# Side-chain changes in an antibody Fv against an HMA domain-containing protein

The starting design is an antibody Fv that sits mainly against a helix of its target, an HMA domain-containing protein from Candidatus Uhrbacteria. Nothing here is measured in the laboratory: structures and outcomes alike are computed.

Target sequence: MLLNLLQQKKVRSHIPVQWVCIAAQFLSNNHMHDLIFNIKNLTCDACVKVSMITLRKLPGVTDVSVDISTGAARLTSEKLIHPNDVTEALKNKGYDVAF

Starting design: VH: QVQLVQSGAEVKKPGSSVKVSCKASGGSLSNSLVSWVRQAPGQGLEWMGWIIPSHGEINYAQKFQGRVIITADESSNTAYMELNSLKSEDTAVYYCAKEYSYTAEDSSGTLLGALDIWGQGTMVTVSS VL: DIVLTQTPLSLPVSLGDQASISCRSSQSLVDSNGNTDLHWYLQKPGQSPKLLIYKVSNRFSGVPDRFSGSGSGTDFTLKISRVEAEDLGVYFCSQVDEDFRTTFGAGTKLELK

Predicted starting complex, target first:
């Protein structure tokens, strides 16, 4: 890993600090992204479970939260997820989405 | 009150398959999460998988992936579990169970996986 | 995979004793919403399991208040304040993850001395 080389002082002194900072920024940009939206017509426990399972199948999703009483939803992922992908996935299960 | 009634005991040979049924009365399974759990003689409980019949959503335990098929027929209010390529260690009582729903306390839809209604169990014996 | 370790595996008692059963998880059971889906079941001899306690500490309908559940994170306990004959059997803890997959502990047999 590039950071291990830098920590071992085997990295040449000419490598600028901004280059190290750019590498750290790339590593941090692989962290979590939140998408917040509302799911319509959630009328039962199974509806919430299916919605959550469907959203967790989207690439990189790590957490899903859905409030059955309001339809408020939050999706946390390792990579950006396009709102259209959420809309289409839930529409295929019979649910409309509002962002 | 929902009741789950399972099919009768079976004796099977190694390499064959078994299909256990789980019929609900007093309520619909369609919007329930239905799990299958087995218990070998003198042993603990082992979760096999679940189905949500209204959507056909299914999840299998890794140990049984490729050997178990869980299905449901909403018109007959019945769930099924089929286990293929039977071995002697598959000798067990097989239970269906449905999930407890308590949305009034937790409206966010976070997990409510407590199993409140259990079938009577189906003994499957695998012997040569 | 999450492992639930129950101790003891066998718990001999006299009627009227207090009993305490431990369930320890290999990782925290607190989910992203702060919920803990740890449940307790009793299986009496010759019967299907029955739900006793859900979400750590909530008694299921019809369960006597001599049963209580407690704990957090990785360490959970079921207590019976005064054991009655109808309480004998095998106690299982279970956890359910965010894909609604269930794991059971190995069980604790509550039996007469």
């Amino acid at each position: 890993m590039l950071l291990n080389l830098l920590q071992q002082k085997k990295v040449r002194s000419h490598i600028p600090v901004q280059w190290v900072c750019i590498a750290a920024q790339f590593l941090s940009n692989n962290h979590m992204h939140d998408l917040i939206f509302n799911i319509k017509n959630l009328t039962c426990d199974a509806c919430v479970k299916v919605s959550m399972i469907t959203l967790r199948k989207l690439p990189g999703v790590t957490d899903v939260s859905v409030d059955i009483s309001t339809g408020a939803a939050r999706l946390t992922s390792e990579k950006l997820i396009h709102p259209n992908d959420v809309t289409e996935a839930l529409k295929n299960k019979g649910y409309d989405v509002a962002f | 009150q929902v009741q789950l009634v399972q099919s009768g005991a079976e004796v099977k040979k190694p390499g064959s398959s078994v299909k256990v049924s789980c019929k609900a009365s007093g309520g619909s399974l369609s919007n329930s999460l239905v799990s299958w759990v087995r218990q070998a003689p003198g042993q603990g409980l082992e979760w096999m998988g679940w189905i949500i019949p209204s959507h056909g959503e299914i999840n299998y335990a890794q140990k049984f992936q490729g050997r178990v098929i869980i299905t449901a027929d909403e018109s007959s209010n019945t769930a099924y579990m089929e286990l293929n390529s039977l071995k002697s260690e598959d000798t067990a009582v097989y239970y269906c169970a449905k999930e407890y729903s308590y949305t009034a306390e937790d409206s966010s839809g976070t997990l409510l996986g407590a199993l409140d209604i259990w079938g009577q169990g189906t003994m499957v014996t695998v012997s040569s | 995979d999450i492992v639930l370790t129950q101790t003891p595996l066998s718990l001999p008692v006299s009627l009227g004793d207090q009993a305490s059963i431990s369930c320890r998880s290999s990782q925290s059971l607190v989910d992203s919403n702060g919920n803990t889906d740890l449940h307790w079941y009793l299986q009496k001899p010759g019967q299907s399991p029955k739900l006793l306690i859900y979400k750590v500490s909530n008694r299921f309908s019809g369960v006597p208040d001599r049963f209580s559940g407690s704990g957090s994170g990785t360490d959970f306990t079921l207590k019976i304040s005064r054991v009655e004959a109808e309480d004998l059997g095998v106690y299982f803890c279970s956890q359910v993850d965010e894909d609604f997959r269930t794991t059971f502990g190995a069980g604790t047999k509550l039996e007469l001395k």

Numbering is sequential along each chain, and binder residues are labelled heavy or light. Heavy Leu33, Trp50, Ile52 and His55, with light Phe100, cover target Lys49, Val50 and Ile53. Salt bridges join heavy Glu99 to target Lys49, heavy Glu57 to target Lys57 and Lys93, and light Glu98 and Asp99 to target Arg56. Each variant is compared with its parent, the best design so far.

## 1. Heavy Gly113Asn

The model suggests that heavy Gly113Asn, in CDR-H3, raises affinity. Glycine has no lasting contact, whereas asparagine hydrogen-bonds to target Lys49. Heavy Leu111 also settles against target Asp45, Val48 and Lys49, so the benefit may partly reflect a better-seated loop. This variant becomes the parent.

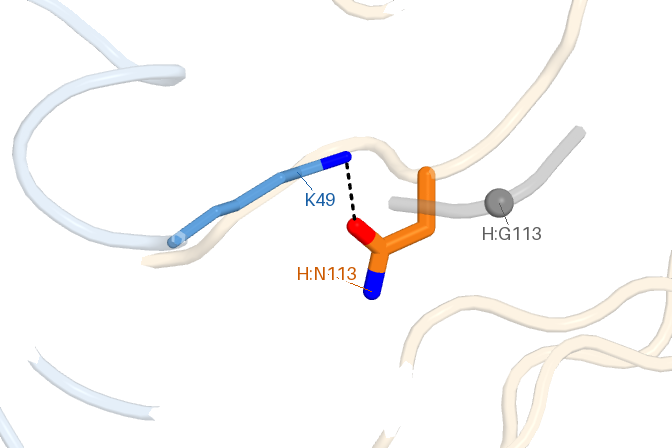
Heavy Gly113Asn beside target Lys49, with the old side chain gray, the new one orange and the target blue. Here and below, any dashes link polar atoms that lie close in one sampled model; the text counts only contacts that most of the models share.

## 2. Light Asn33Asp

With light Asn33Asp, in CDR-L1, predicted affinity stays about level. Asparagine hydrogen-bonds to the backbone of target Val64 and rests on Ser65; aspartate instead bonds to target Ser65 and forms a salt bridge with Arg74. One set of polar contacts seems to replace another of similar value, and the parent is kept.

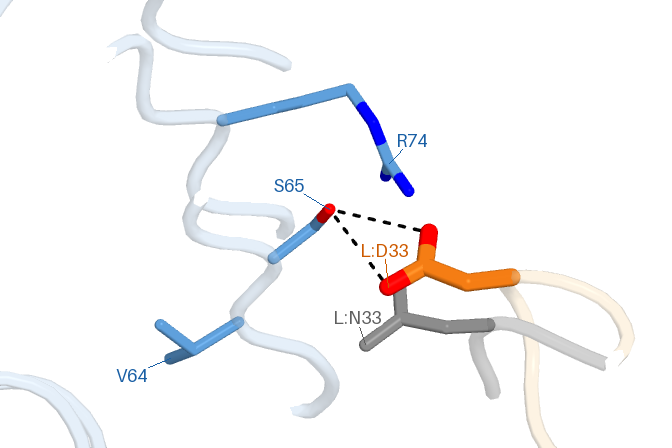
Light Asn33Asp with target Val64, Ser65 and Arg74.

## 3. Heavy Tyr100Glu and Asp106Ser, light Glu98Lys

Versus the parent, heavy Tyr100Glu and Asp106Ser (CDR-H3) with light Glu98Lys (CDR-L3) are predicted to bind better. Heavy Ser106 gains a hydrogen bond to target Asp45, which may have repelled the former aspartate, and heavy Ser101 bonds to that residue backbone to backbone. Heavy position 100 remains marginal. Light Lys98 gives up the salt bridge to target Arg56, yet lies against it despite their like charges and bonds to the backbone of target Thr62. No change can be credited alone, and all three enter the new parent.

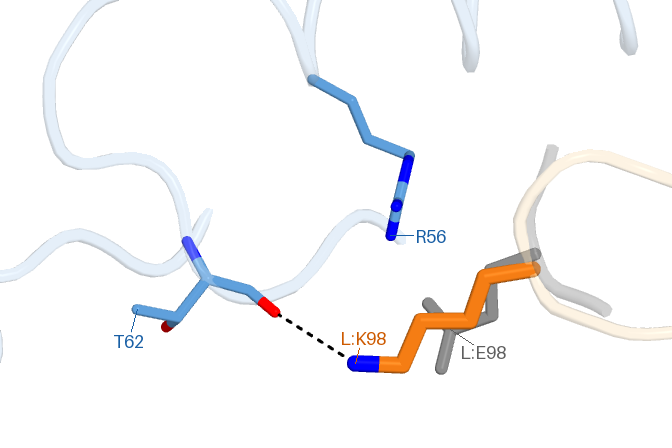
Light Glu98Lys with target Arg56 and Thr62.

## 4. Heavy Ser32Asp and Asn113Arg, light Asn33Phe

The modelled interface for heavy Ser32Asp (CDR-H1) and Asn113Arg with light Asn33Phe is worse than the parent's. Heavy Asp32 gains a salt bridge to target Lys49, and light Phe33 spreads over target strand residues 63–65 and 74–76. However, heavy Arg113 loses the hydrogen bond to target Lys49, and heavy His55 loses its bond to the backbone of target Lys93. The added contacts apparently fail to compensate, and the parent stays.

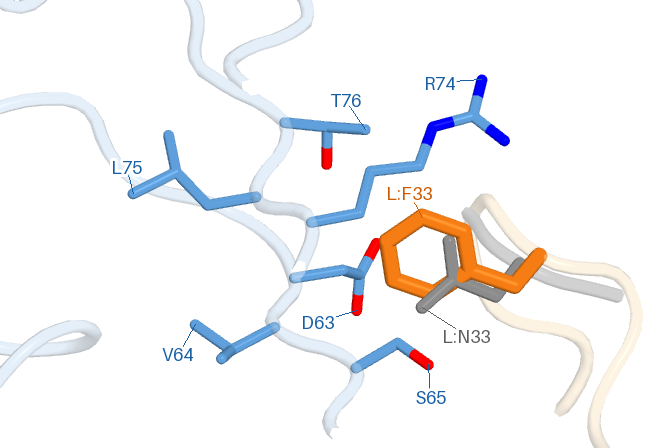
Light Asn33Phe with target Asp63, Val64, Ser65, Arg74, Leu75 and Thr76, the old binder laid onto the new pose.

## 5. Heavy Ser32Leu, Trp50Tyr and Ser106Lys

Under heavy Ser32Leu, Trp50Tyr (CDR-H2) and Ser106Lys, the interface is expected to weaken. Heavy Tyr50 only grazes target Ile53, which the larger tryptophan covers, and heavy Lys106 loses the bond to target Asp45 despite its complementary charge. Heavy Leu32 adds no packing. The changes are dropped.

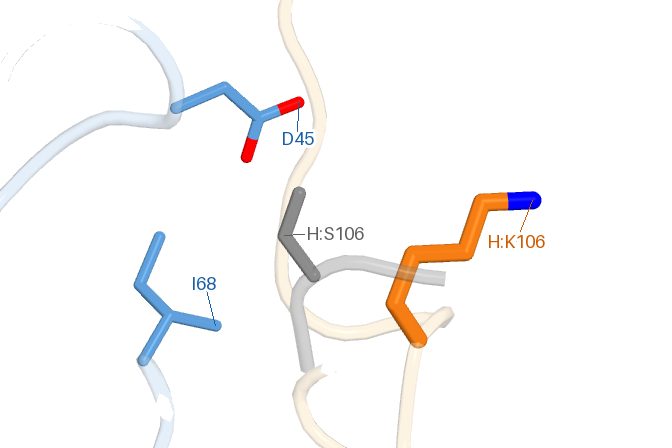
Heavy Ser106Lys with target Asp45 and Ile68.

## 6. Heavy His55Phe and Ser106Thr, light Lys98Tyr

The model suggests that heavy His55Phe (CDR-H2) and Ser106Thr with light Lys98Tyr lower affinity. Phenylalanine still meets target Val50 and Tyr95 but cannot reproduce histidine's hydrogen bonds to target Lys93 and Tyr95. Threonine scarcely reaches target Asp45. Light Tyr98 trades the bond to target Thr62 for a backbone hydrogen bond with target Arg56, whose salt bridge to light Asp99 disappears. The parent is retained.

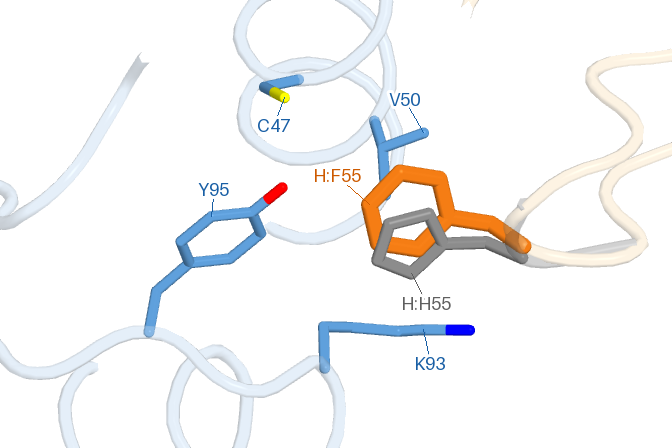
Heavy His55Phe with target Cys47, Val50, Lys93 and Tyr95.

## 7. Heavy Ser32Phe

With heavy Ser32Phe alone, predicted affinity falls sharply. Both residues merely brush target Ala46, so direct contacts do not explain the drop. Elsewhere, heavy His55 loses its packing against target Tyr95, and heavy Ser101 its backbone bond to target Asp45. Serine may help to arrange the neighbouring loops, and it stays.

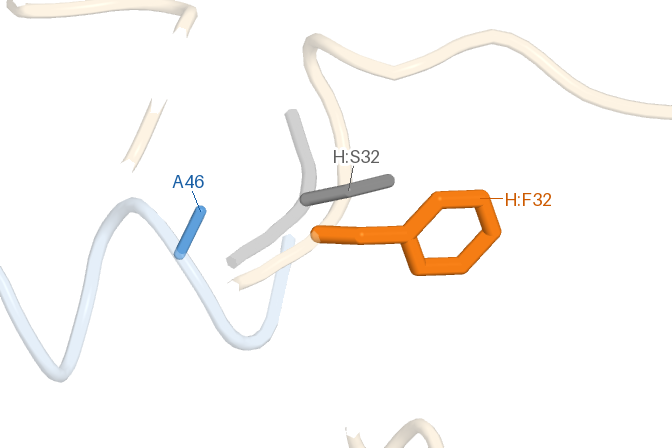
Heavy Ser32Phe with target Ala46.

## 8. Heavy Leu33Met and Ser106Asp, light Asn33Lys

Versus the parent, heavy Leu33Met (CDR-H1) and Ser106Asp with light Asn33Lys are predicted to bind about equally well. Methionine, also hydrophobic, takes over leucine's packing against target Lys49, and light Lys33 rests on target Ser65. Heavy positions 101, 106 and 113 lose their hydrogen bonds to the target, so these bonds are either dispensable or offset here. The parent is unchanged.

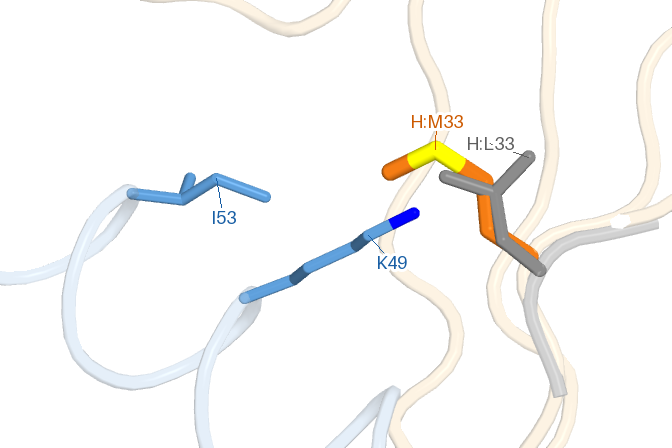
Heavy Leu33Met with target Lys49 and Ile53.

## 9. Light Asp99Gln

The computed interface for light Asp99Gln, in CDR-L3, is poorer than the parent's. Neutral glutamine loses the salt bridge to target Arg56 and finds no stable replacement, while heavy Ser101 and Ser106 release target Asp45. This isolated change argues for an acid opposite the arginine, and aspartate is kept.

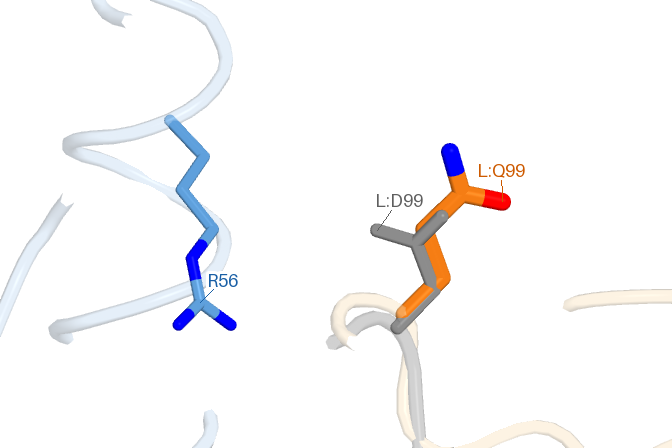
Light Asp99Gln with target Arg56.

## 10. Heavy Ser32Gly, Ser106Thr and Gly109Leu

Under heavy Ser32Gly, Ser106Thr and Gly109Leu (CDR-H3), the modelled interface becomes weaker. Threonine loses the hydrogen bond to target Asp45, leucine only skims target Asp67 to Ser69, and heavy position 32 stays peripheral. Light Lys98 gains a salt bridge to target Asp63, but heavy Asn31 and His55 lose packing against target Cys44 and Lys93, respectively. The variant is set aside.

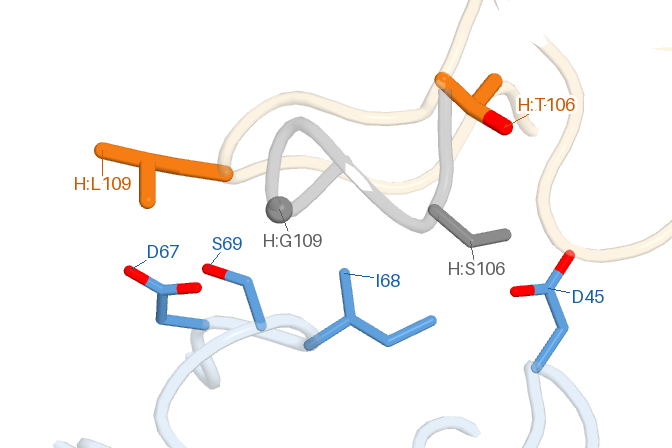
Heavy Gly109Leu and Ser106Thr with target Asp45, Asp67, Ile68 and Ser69.

## 11. Heavy Ser101Tyr, Ser106Tyr and Leu111Tyr

The model suggests that heavy Ser101Tyr, Ser106Tyr and Leu111Tyr, all in CDR-H3, leave affinity lower than before. Both serines' hydrogen bonds to target Asp45 vanish, although heavy Tyr101 lies against target Cys44 and Asp45. Heavy Tyr111 keeps target Val48 and Lys49 but exchanges Asp45 and Ile68 for Met52. Three rings may be too bulky for this loop's fit, and the parent stands.

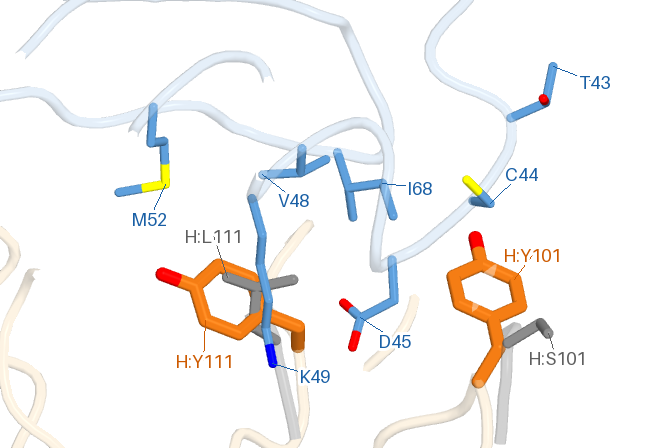
Heavy Leu111Tyr and Ser101Tyr with target Thr43, Cys44, Asp45, Val48, Lys49, Met52 and Ile68.

## 12. Light Ser32Trp, Lys98Phe and Phe100Tyr

With light Ser32Trp (CDR-L1), Lys98Phe and Phe100Tyr (CDR-L3), affinity is expected to decrease greatly. Light Trp32 and Phe98 offer only packing where their predecessors hydrogen-bond to target Asp63 and Thr62. The more polar light Tyr100 holds target Lys49 and Ile53 but loses Met52. Heavy Ser101 and Ser106 also lose their bonds to target Asp45. None of the changes is kept.

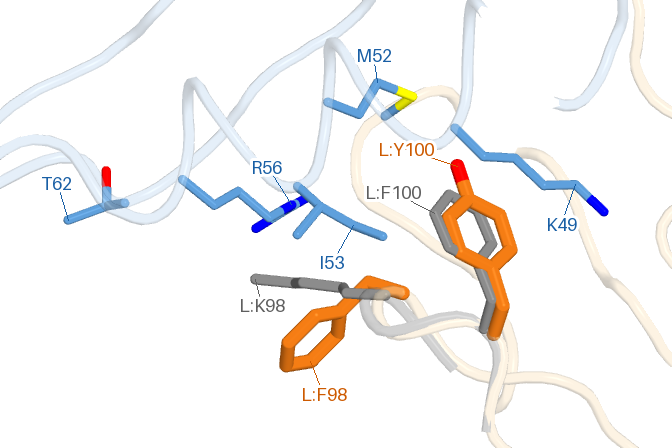
Light Phe100Tyr and Lys98Phe with target Lys49, Met52, Ile53, Arg56 and Thr62.

## 13. Heavy Ser32Ala, Gly109Ala and Leu111Gln

Versus the parent, heavy Ser32Ala, Gly109Ala and Leu111Gln are predicted to bind worse. Leucine nestles among target Asp45, Val48, Lys49 and Ile68, whereas polar glutamine hardly engages this partly hydrophobic patch. Neither alanine adds a contact, and heavy His55 lets go of target Lys93. The parent remains.

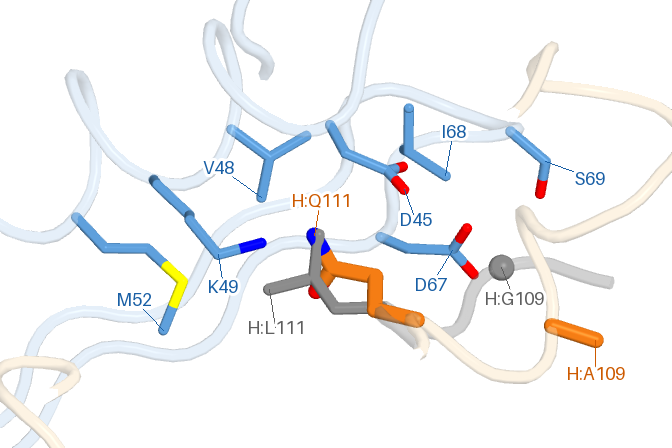
Heavy Leu111Gln and Gly109Ala with target Asp45, Val48, Lys49, Met52, Asp67, Ile68 and Ser69.

## 14. Heavy His55Phe, Thr103Ser and Ser106Asp

The predicted interface for heavy His55Phe, Thr103Ser (CDR-H3) and Ser106Asp is worse than the parent's. Phenylalanine again forfeits the hydrogen bonds to target Lys93 and Tyr95. Heavy Ser103 and Asp106 make no persistent contact, though heavy Tyr102 now meets target Asp45. Heavy Asp106 is tolerated in variant 8, which casts suspicion on the loss of histidine without isolating it. The changes are discarded.

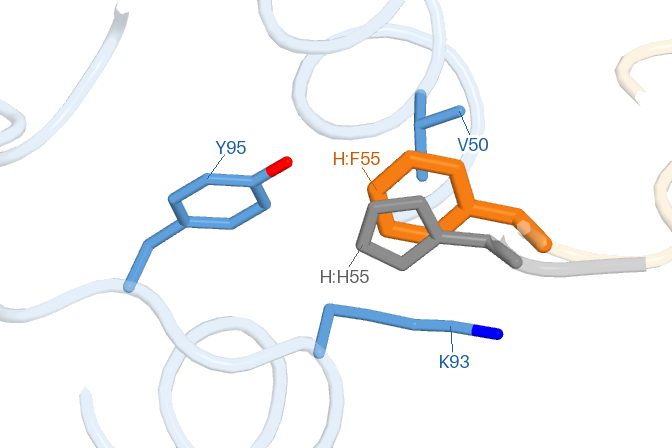
Heavy His55Phe with target Val50, Lys93 and Tyr95.

## 15. Heavy Ser32Leu, light Ser32Arg and Phe100Leu

Under heavy Ser32Leu with light Ser32Arg and Phe100Leu, the computed interface becomes much weaker. Light Arg32 reaches target Thr76 but gives up serine's hydrogen bond to target Asp63. The smaller light Leu100 loses target Met52, heavy Leu32 has no regular partner, and heavy His55 parts from target Lys93. The cost cannot be assigned to one change, and the parent is retained.

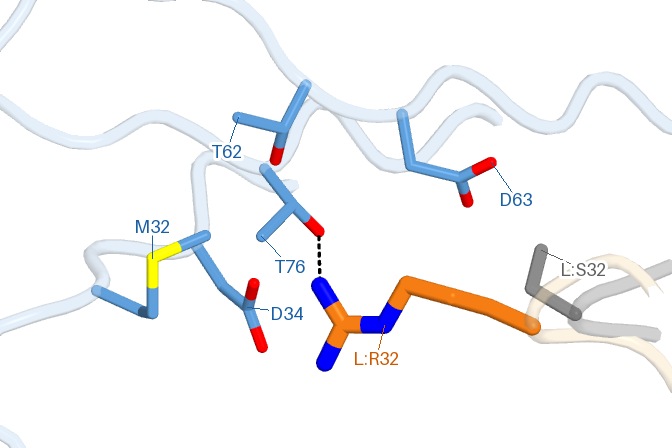
Light Ser32Arg with target Met32, Asp34, Thr62, Asp63 and Thr76.

## 16. Heavy Glu99Ser, Tyr102Trp and Leu111Asn

The model suggests that heavy Glu99Ser, Tyr102Trp and Leu111Asn, all in CDR-H3, reduce affinity. Serine removes a like charge near target Asp45, but also the salt bridge to target Lys49, and asparagine surrenders leucine's packing. Heavy Trp102 gains a backbone bond to target Asp45 as heavy Ser101 and Ser106 lose their bonds to it. The variant is not carried forward.

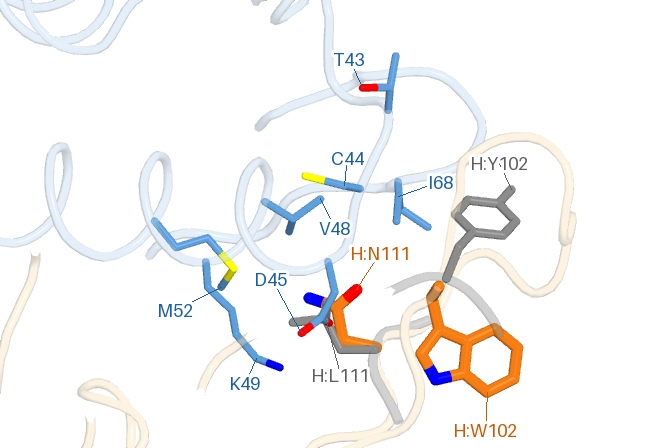
Heavy Leu111Asn and Tyr102Trp with target Thr43, Cys44, Asp45, Val48, Lys49, Met52 and Ile68.

## The final design and what the target favors

The best design is variant 3, carrying heavy Tyr100Glu, Asp106Ser and Gly113Asn with light Glu98Lys. It is predicted to bind far better than the start, with moderate confidence in the modelled interface.

Final design: VH: QVQLVQSGAEVKKPGSSVKVSCKASGGSLSNSLVSWVRQAPGQGLEWMGWIIPSHGEINYAQKFQGRVIITADESSNTAYMELNSLKSEDTAVYYCAKEESYTAESSSGTLLNALDIWGQGTMVTVSS VL: DIVLTQTPLSLPVSLGDQASISCRSSQSLVDSNGNTDLHWYLQKPGQSPKLLIYKVSNRFSGVPDRFSGSGSGTDFTLKISRVEAEDLGVYFCSQVDKDFRTTFGAGTKLELK

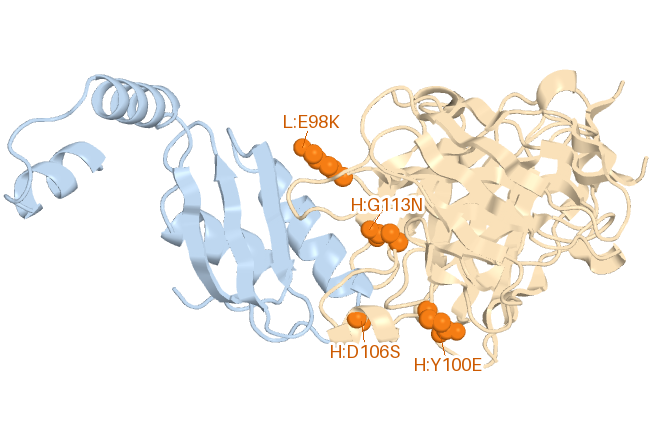
The final complex, with the target pale blue, the binder pale orange and side chains that differ from the start as orange spheres.

The predictions favor hydrophobic cover over the target helix from Val48 to Ile53, supplied by heavy Trp50, Ile52 and Leu111 and light Phe100, with leucine or perhaps methionine at heavy position 33. Around this, they favor acids facing the target's basic residues: heavy Glu57, heavy Glu99 and, on the most direct evidence, light Asp99.

Hydrogen-bonding residues complete the interface. Heavy Asn113, facing target Lys49, is the only improvement isolated by a single change. Grouped changes lend weaker support to heavy His55 at target Lys93 and Tyr95, heavy Ser101 and Ser106 at target Asp45, and light Ser32 and Lys98 at target Asp63 and Thr62.

The predictions disfavor replacing heavy Ser32, despite its slight contact, since every variant altering it fares worse. They also weigh against polar replacements for heavy Leu111, losing light Phe100's contact with target Met52, and trading hydrogen bonds for aromatic bulk.